The target is large ribosomal subunit protein bL17: MANPHQIYRHDAAWDRQVFRSLATSLILHGHIKTTLDRAKRLRSVVEKLITKAKKNDLAARRQILSFLYGQKTKAGIKVMPYLFNKVAPRYQERNGGYTRIVRIPSRLGDNSKMAIIELV

The starting binder is a nanobody (VHH): QVQLVESGGGLVQPGGSLRLSCVASGFTKKKKSSYEMGWFRQAPGKEREGLSRIDGDDGSGTSYSDSVKGRFTISRDNAKNTVYLQMNSLKPEDTAVYYCARLDEADGGIILDLYWGQGTQVTVSS

Predicted complex (target, then binder):
Amino acid sequence: MANPHQIYRHDAAWDRQVFRSLATSLILHGHIKTTLDRAKRLRSVVEKLITKAKKNDLAARRQILSFLYGQKTKAGIKVMPYLFNKVAPRYQERNGGYTRIVRIPSRLGDNSKMAIIELV
Amino acid sequence: QVQLVESGGGLVQPGGSLRLSCVASGFTKKKKSSYEMGWFRQAPGKEREGLSRIDGDDGSGTSYSDSVKGRFTISRDNAKNTVYLQMNSLKPEDTAVYYCARLDEADGGIILDLYWGQGTQVTVSS
Repeated sequence: MANPHQIYRHDAAWDRQVFRSLATSLILHGHIKTTLDRAKRLRSVVEKLITKAKKNDLAARRQILSFLYGQKTKAGIKVMPYLFNKVAPRYQERNGGYTRIVRIPSRLGDNSKMAIIELV
Repeated sequence: QVQLVESGGGLVQPGGSLRLSCVASGFTKKKKSSYEMGWFRQAPGKEREGLSRIDGDDGSGTSYSDSVKGRFTISRDNAKNTVYLQMNSLKPEDTAVYYCARLDEADGGIILDLYWGQGTQVTVSS
């Protein structure tokens, strides 16, 4: 029997893992290509992470660690010090607006709206 | 060292045509990664938007935004390390700064490097 609600098989844990990976990539590389919908969600996530990282207190470190360190990957381990030591200092004199979303054309036959999200 | 330089912008009347060029220099060949070239634009007070993309390896894959499809054509000359944007049937709404970009990509949609040119102004006005 076909299941017309295939999208309901993606649970919250899978979704968090996807966004953890996207946020890690954006922080480490400064830009990522993804769907427009994911880029908009990722903007909210990453700008909140940067705002917390600017405070650089114990509560902020625990909250950020809880989100980002859900996987034992080399990138997941590197992202915490990079966020605090490289990314957050860049924005100390700025309140919000740390990212830019640029819409891009999709590849042939792809109906998904695509975007680049980058740190500014 | 690495550089993208746009040229060919200017003032043109509605319905007219312009050809933009983007000369790339200083890029090394990376055998483990792919890249693409693209044209983008940004009008005053608006977000930068992508117009067209072309596969950097052999140029066979192209795509266009709905706003320019049928009017604009991206092409490349690999011998000159140059990407072109032929813009036909120009409208006042096409007035913007036009940017060339290079996206070096890894698997999974990760952009390893993103390079922007300085931009060239296109003005479509009577």

The site on the target combines strand residues (His31 to Lys33, Arg100 to Arg103, Met114, Ile116 and Glu118), helical residues (Leu22, Ser25 and His29) and a loop from Ile104 to Leu108. It offers hydrophobic side chains interspersed with basic ones, and the nanobody meets it with both CDR loops and framework.

Each chain is numbered sequentially, without an antibody numbering scheme, and all mutations are in the binder. Structures and outcomes alike come from computation, not from measurement. The starting design is the first running best.

## Mutant 1: I111L

The prediction for I111L is probably no real difference in affinity. In CDR3, Ile111 lies against target His31, Ile32, Lys33 and Ile116. Leucine keeps all but the last, and a similar hydrophobic side chain seems adequate, even though binder Glu36 loses its salt bridge to target Lys33. The mutation is not kept.

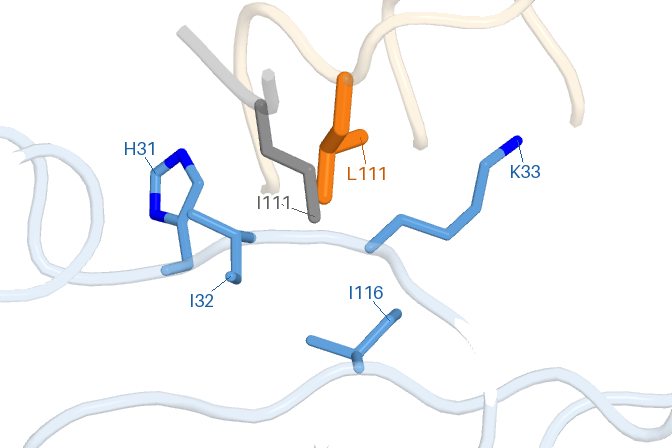
I111L beside target His31, Ile32, Lys33 and Ile116, with the old side chain gray, the new one orange and the target's residues blue. These views use one predicted model apiece and draw its polar contacts as dashes; a bond that most other predictions lack is treated as absent in the text.

## Mutant 2: D113K

Against the target, D113K makes for an essentially unchanged binder in the prediction. Asp113 of CDR3 has no steady partner, and lysine only grazes target His31. A backbone hydrogen bond from binder Gly109 to target Lys33 disappears at little apparent cost. Aspartate stays.

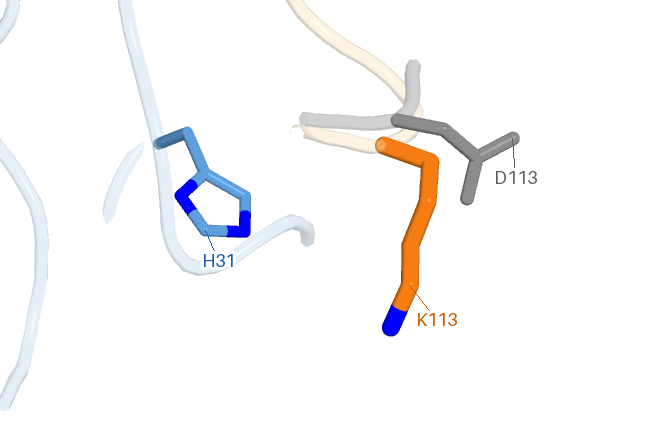
D113K beside target His31.

## Mutant 3: E36D, G61W, L112T

In this model, E36D, G61W and L112T appear to leave the binder worse at binding the target. Of the original residues, only Glu36 in CDR1 has a steady contact, its salt bridge to target Lys33. A shorter aspartate might not reach, but the mutant cannot be placed reliably and no single mutation can be blamed. None is kept.

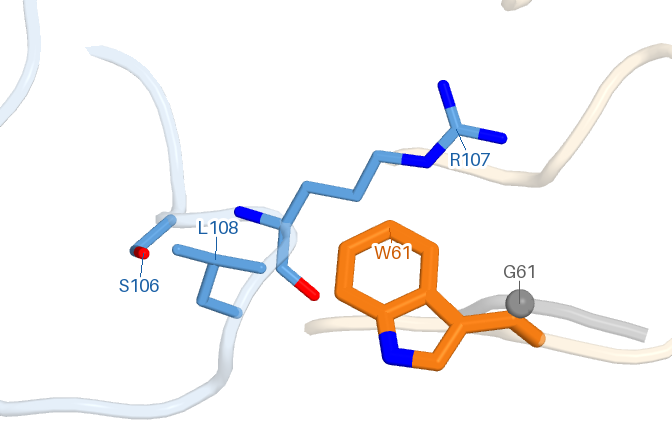
G61W near target Ser106, Arg107 and Leu108.

## Mutant 4: R53W, D55E, E105W

Carrying R53W, D55E and E105W, the binder is predicted to be severely impaired relative to the running best. In CDR2, Arg53 originally rests on target Pro105 and hydrogen-bonds to its backbone, while Asp55 grazes target Arg107. Glu105 of CDR3 pairs with target Lys33. Two bulky tryptophans may disrupt these polar contacts, though the new pose is too uncertain to tell. The set is dropped.

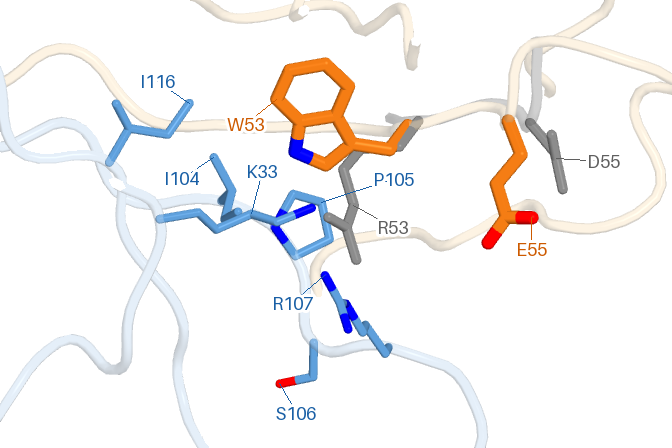
R53W and D55E with target Lys33, Ile104 to Arg107, and Ile116.

## Mutant 5: L103V

The computed reading of L103V is a probable loss in affinity. Leu103 of CDR3 reaches target Ile116, whereas valine, one carbon shorter, makes no lasting contact. Binder Glu36 also loses its salt bridge to target Lys33. Reach seems to matter here as well as hydrophobicity, and leucine stays.

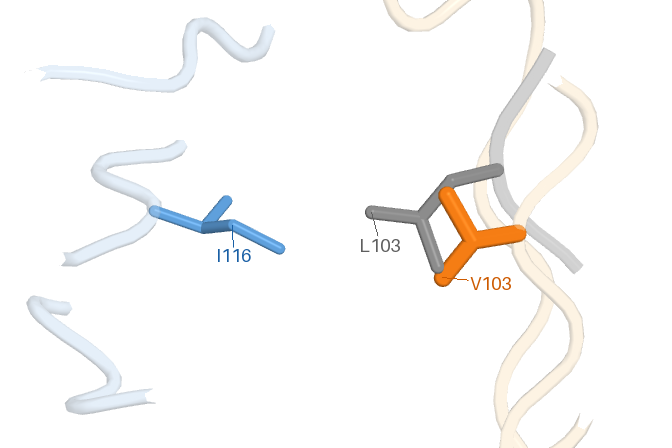
L103V beside target Ile116.

## Mutant 6: L112N

L112N makes for a binder of about the same predicted affinity. Neither side chain engages the target steadily in this arrangement of CDR3, which may explain the tolerance. Elsewhere, a salt bridge from binder Asp55 to target Arg107 appears as the one from binder Glu36 to target Lys33 goes. The mutation is not kept.

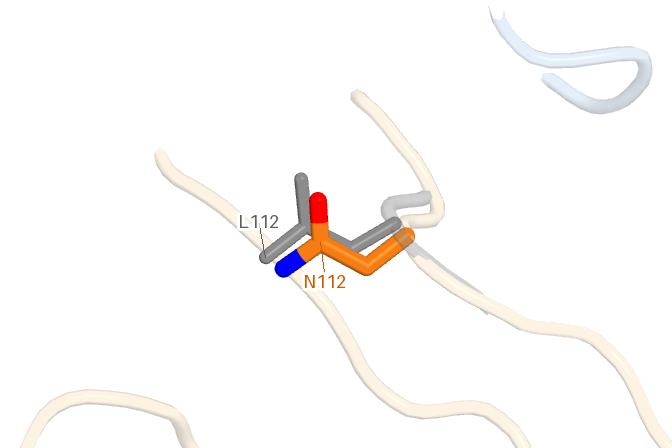
L112N, with no target residue near enough to draw.

## Mutant 7: I111G, L112Q, D113S

In the model, I111G, L112Q and D113S appear to leave the binder far worse at binding. Glycine removes the side chain that covers target His31, Ile32, Lys33 and Ile116, while the other two positions have no steady contacts to lose. That is a plausible cause, but the mutations come together and yield no reliable pose. All are discarded.

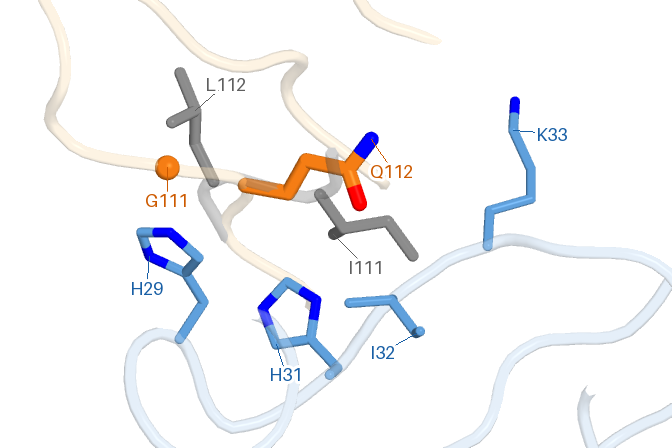
I111G and L112Q near target His29, His31, Ile32 and Lys33, with the old binder laid onto the new pose.

## Mutant 8: E105Y, G109W, D113T

With E105Y, G109W and D113T, the binder is expected to bind less well than the running best. Binder Tyr105 trades a salt bridge to target Lys33 for a hydrogen bond and packing. Binder Trp109 keeps the backbone bond to that lysine and lies against both it and target Met114, while binder Thr113 stays free. The added contacts may not repay the lost charge pair, and the set is dropped.

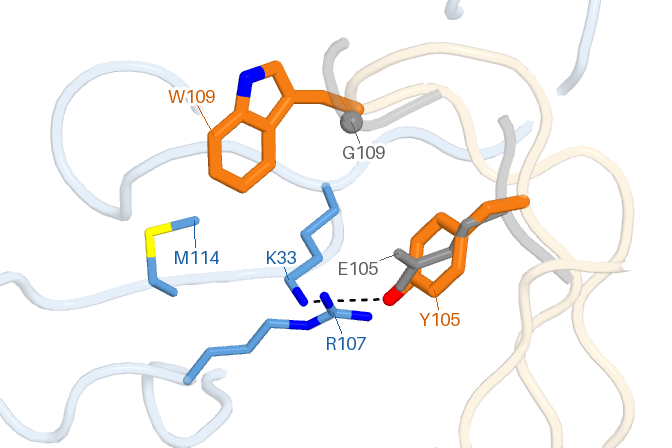
G109W and E105Y with target Lys33, Arg107 and Met114.

## Mutant 9: R53S

The prediction for R53S is probably a slight loss in affinity. Serine removes a positive charge from near target Lys33 and Arg107, but also gives up the packing and hydrogen bond with target Pro105. Relief of repulsion may partly offset the lost contacts. Arginine stays.

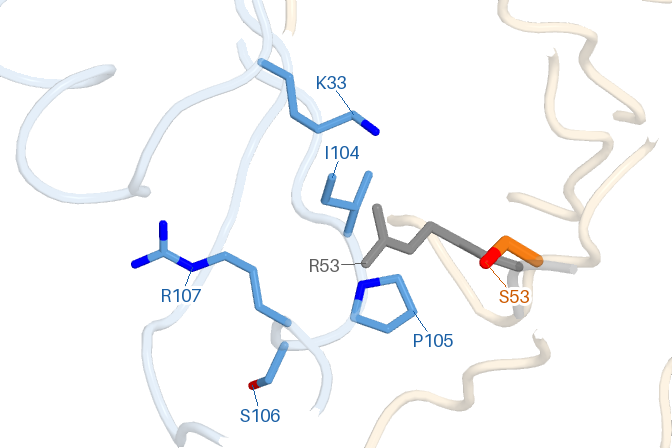
R53S with target Lys33 and Ile104 to Arg107.

## Mutant 10: D55I

Against the target, D55I makes for a worse binder, as modelled. Binder Asp55 only brushes target Arg107, yet its charge may suit this basic loop. Isoleucine finds no steady partner, and binder Ser63 and Leu103 lose their contacts with target Ser106 and Ile116, respectively. The mutation is not kept.

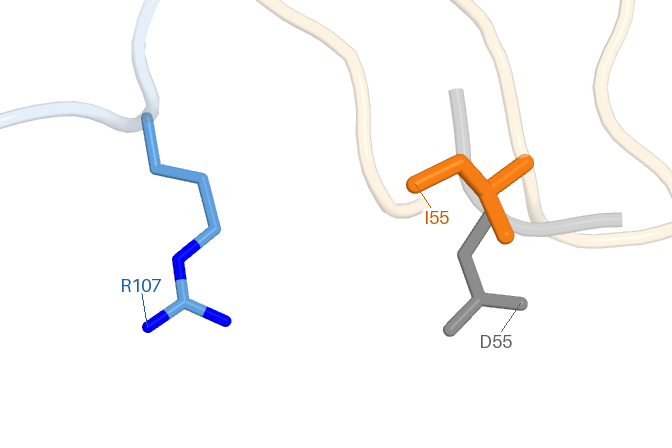
D55I near target Arg107.

## Mutant 11: S34R, G109L, I110P

In this model, S34R, G109L and I110P appear to leave the binder better at binding the target. The CDR3 contacts shift along the chain. Binder Pro110 takes over from Gly109 the backbone hydrogen bond to target Lys33 and rests against target Leu22. Binder Ile111 moves from the target's strand to its His29, and binder Leu112 now reaches target Ile116.

The binder's Arg34 and Leu109 make no steady contact in this structure. Proline may favor the new arrangement by restricting the backbone, but its effect is not isolated. All three mutations enter the running best.

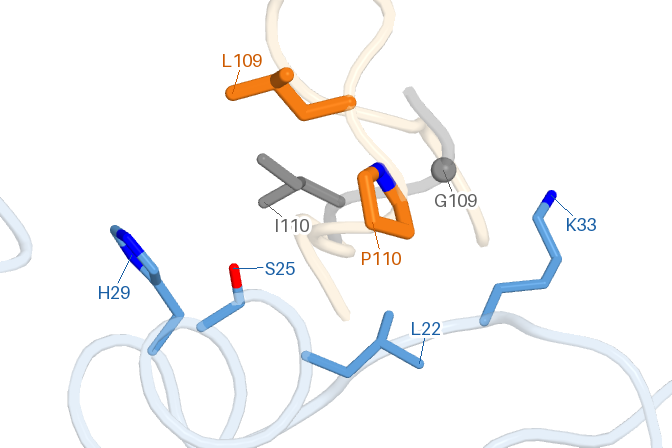
I110P and G109L with target Leu22, Ser25, His29 and Lys33.

## Mutant 12: L112I

Carrying L112I, the binder improves on the running best in predicted binding. Both side chains sit against target His31, Ile32, Lys33 and Ile116. A backbone hydrogen bond to target His31 is lost, while binder Pro110 gains contact with target Ile32. Isoleucine branches closer to the backbone and may fit this strand more snugly. It is carried forward.

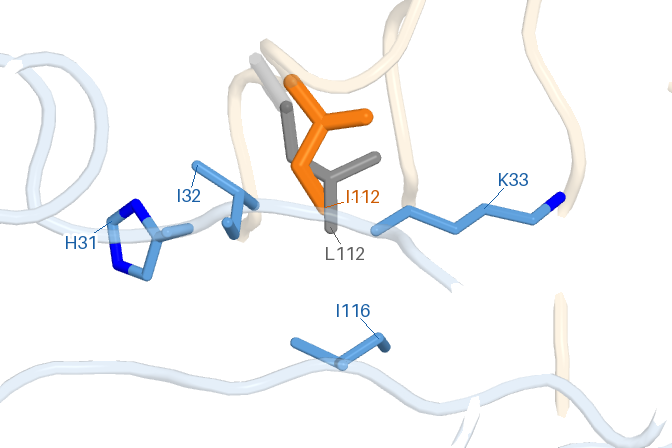
L112I against target His31, Ile32, Lys33 and Ile116.

## Mutant 13: K29F, G61D, D113E

The computed reading of K29F, G61D and D113E is probably a large loss in affinity. None of the original residues has a steady contact. Binder Asp61 gains a salt bridge to target Arg107, binder Glu113 skims target His29, and binder Phe29 stays free. Meanwhile, binder Glu36, Arg48 and Ser63 lose contacts with target Lys33, Val102 and Ser106, respectively, which may outweigh the new pair. None is kept.

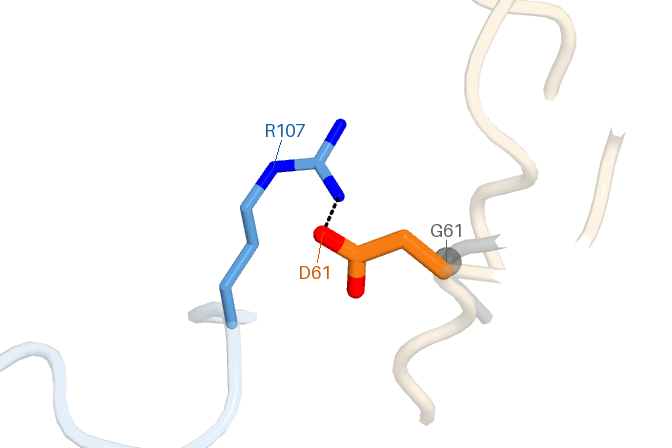
G61D beside target Arg107.

## Mutant 14: L109A

L109A makes for a binder with little change in expected affinity. In the running best, Leu109 leans on target Lys33. Alanine gives up that contact, so it seems to contribute little. Leucine stays.

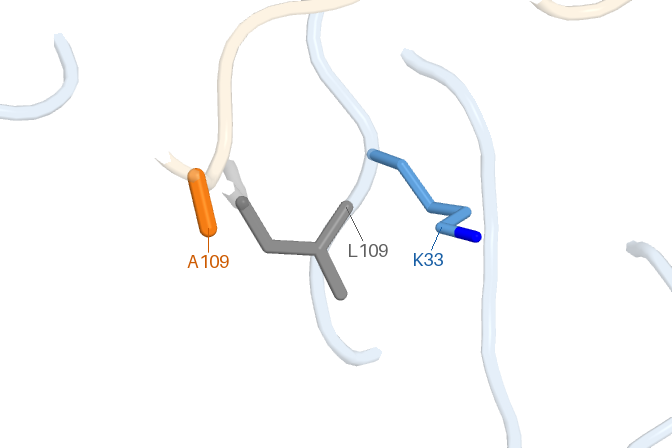
L109A near target Lys33.

## Mutant 15: I112M

In the model, I112M appears to leave the binder far worse at binding. Methionine still lies against target Ile32, Lys33 and Ile116, but backbone hydrogen bonds to target His29 and His31 replace the packing on the latter. Binder Glu36, Phe40 and Arg48 lose contacts with target Lys33, Ile104 and Val102, respectively. The longer, flexible side chain may unsettle the wider interface, and it is rejected.

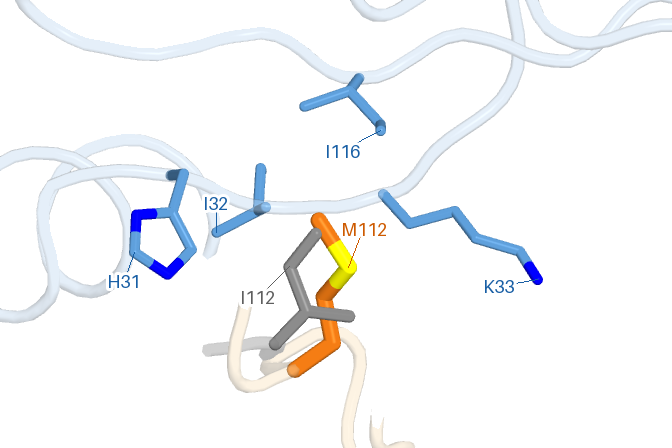
I112M against target His31, Ile32, Lys33 and Ile116.

## Mutant 16: D113K

Carrying D113K, the binder is greatly impaired in predicted binding relative to the running best. Lysine again replaces an unengaged aspartate and just reaches target His31. Backbone bonds to that histidine appear, but binder Trp116 loses target Val102 and Glu118, and binder Ser63 loses target Ser106. Since the same mutation is neutral in the starting design, its cost probably depends on the rearranged CDR3. Aspartate stays.

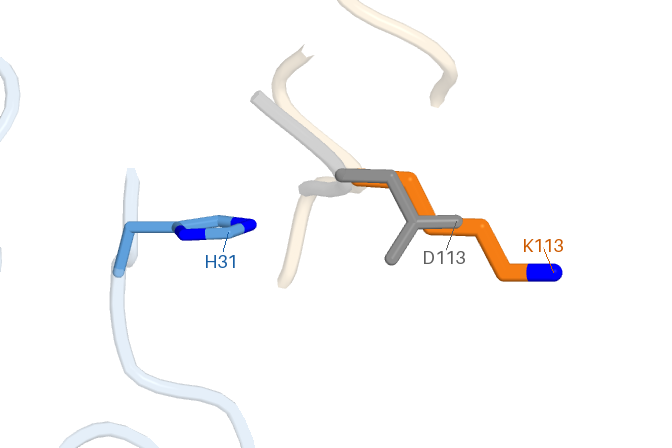
D113K near target His31.

## Mutant 17: M37E, A106I, D107G

The prediction for M37E, A106I and D107G is a probable gain in affinity. None of these positions, one in CDR1 and two in CDR3, contacts the target steadily before or after, so their own contacts do not explain the result. The effect may be indirect, as binder Phe40 gains target Ile116 and binder Leu103 gains target Ile104. All three join the running best.

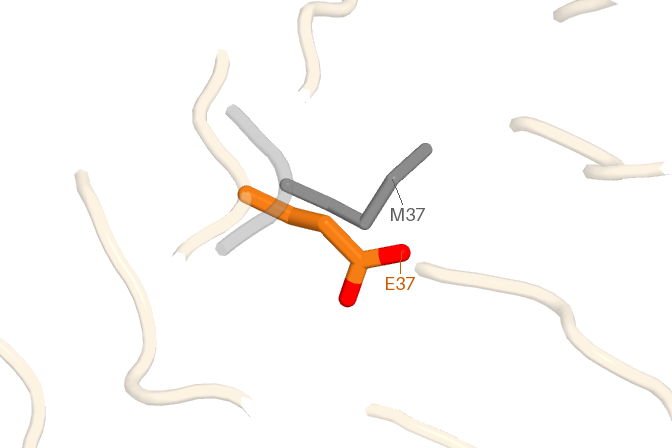
M37E, with no target residue near enough to draw.

## Mutant 18: R53W, L109D, I111L

Against the target, R53W, L109D and I111L make for a much worse binder in the prediction. The pose shifts, and binder Trp53 meets target Ile104 instead of Pro105 and Arg107. Binder Asp109 gives up target Lys33, and binder Leu111 gives up target Ser25 and His29, each retaining only a glancing contact elsewhere. Binder Phe40 also loses target Ile104 and Ile116. The causes cannot be separated, and the set is dropped.

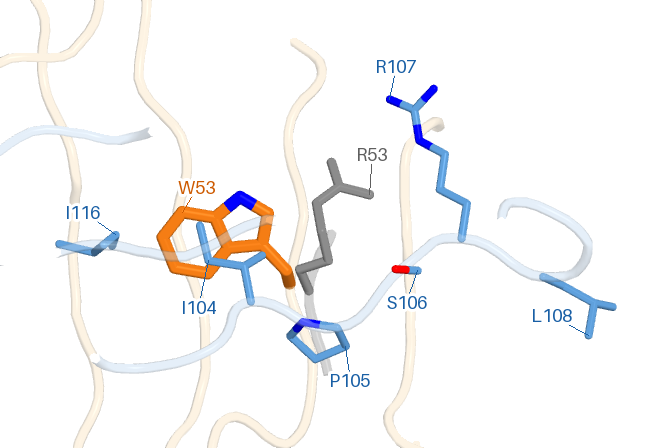
R53W with target Ile104 to Leu108 and Ile116.

## Mutant 19: G107E, L109D, P110I

In this model, G107E, L109D and P110I appear to leave the binder far worse at binding. Neither new acid finds a steady partner, and binder position 109 loses its packing on target Lys33. Binder Ile110 touches target His29, abandoning the proline's contacts with target Leu22 and Ile32 and its backbone bond to target Lys33. This fits a structural role for proline without proving one. None is kept.

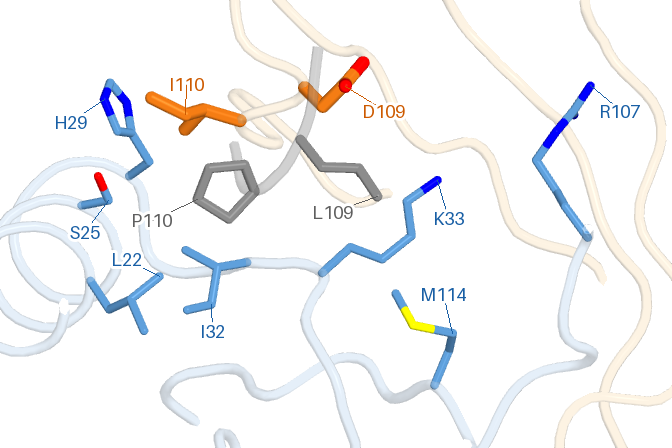
P110I and L109D with target Leu22, Ser25, His29, Ile32, Lys33, Arg107 and Met114.

## The final design and its interface

The best design overall is mutant 17: QVQLVESGGGLVQPGGSLRLSCVASGFTKKKKSRYEEGWFRQAPGKEREGLSRIDGDDGSGTSYSDSVKGRFTISRDNAKNTVYLQMNSLKPEDTAVYYCARLDEIGGLPIIDLYWGQGTQVTVSS

It carries S34R, M37E, A106I, D107G, G109L, I110P and L112I. Its interface is modelled with confidence, and it is predicted to bind far better than the starting design.

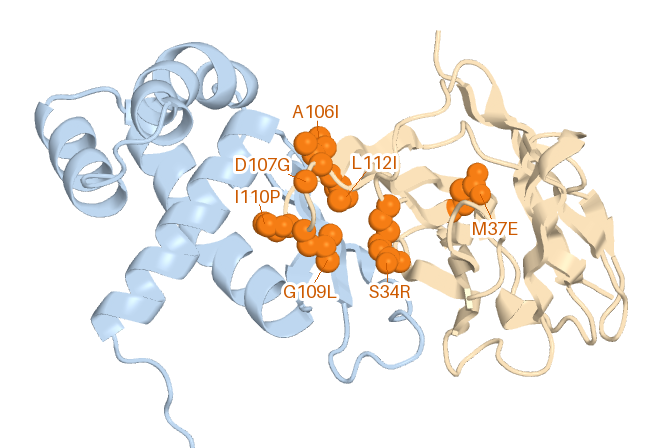
The whole final complex, with the target pale blue, the binder pale orange and side chains that differ from the start as orange spheres.

The predictions favor a closely fitted hydrophobic stretch in CDR3. Binder Pro110 meets target Leu22 and Ile32 and bonds to the backbone of target Lys33, binder Ile111 covers target Ser25 and His29, and binder Ile112 lies across target His31 to Lys33 and Ile116. Shape matters at binder position 112, where isoleucine is preferred to leucine and strongly preferred to methionine.

A second hydrophobic group, the binder's Phe40, Leu103, Leu114 and Trp116, covers the target patch of Val102, Ile104 and Ile116, with leucine favored over valine at binder position 103. Polar contacts surround it, linking binder Glu36, Glu105, Ser63 and Gly50 to target Lys33, Arg107, Ser106 and Arg103, respectively. In CDR2, Arg53 and Asp55 are worth retaining, whereas binder position 109 tolerates alanine.

The predictions disfavor lysine at binder position 113 once CDR3 has rearranged, and every tested combination that introduces tryptophan. They also suggest that adding acid is not enough for this basic target, and they disfavor new contacts bought at the expense of the existing hydrophobic fit.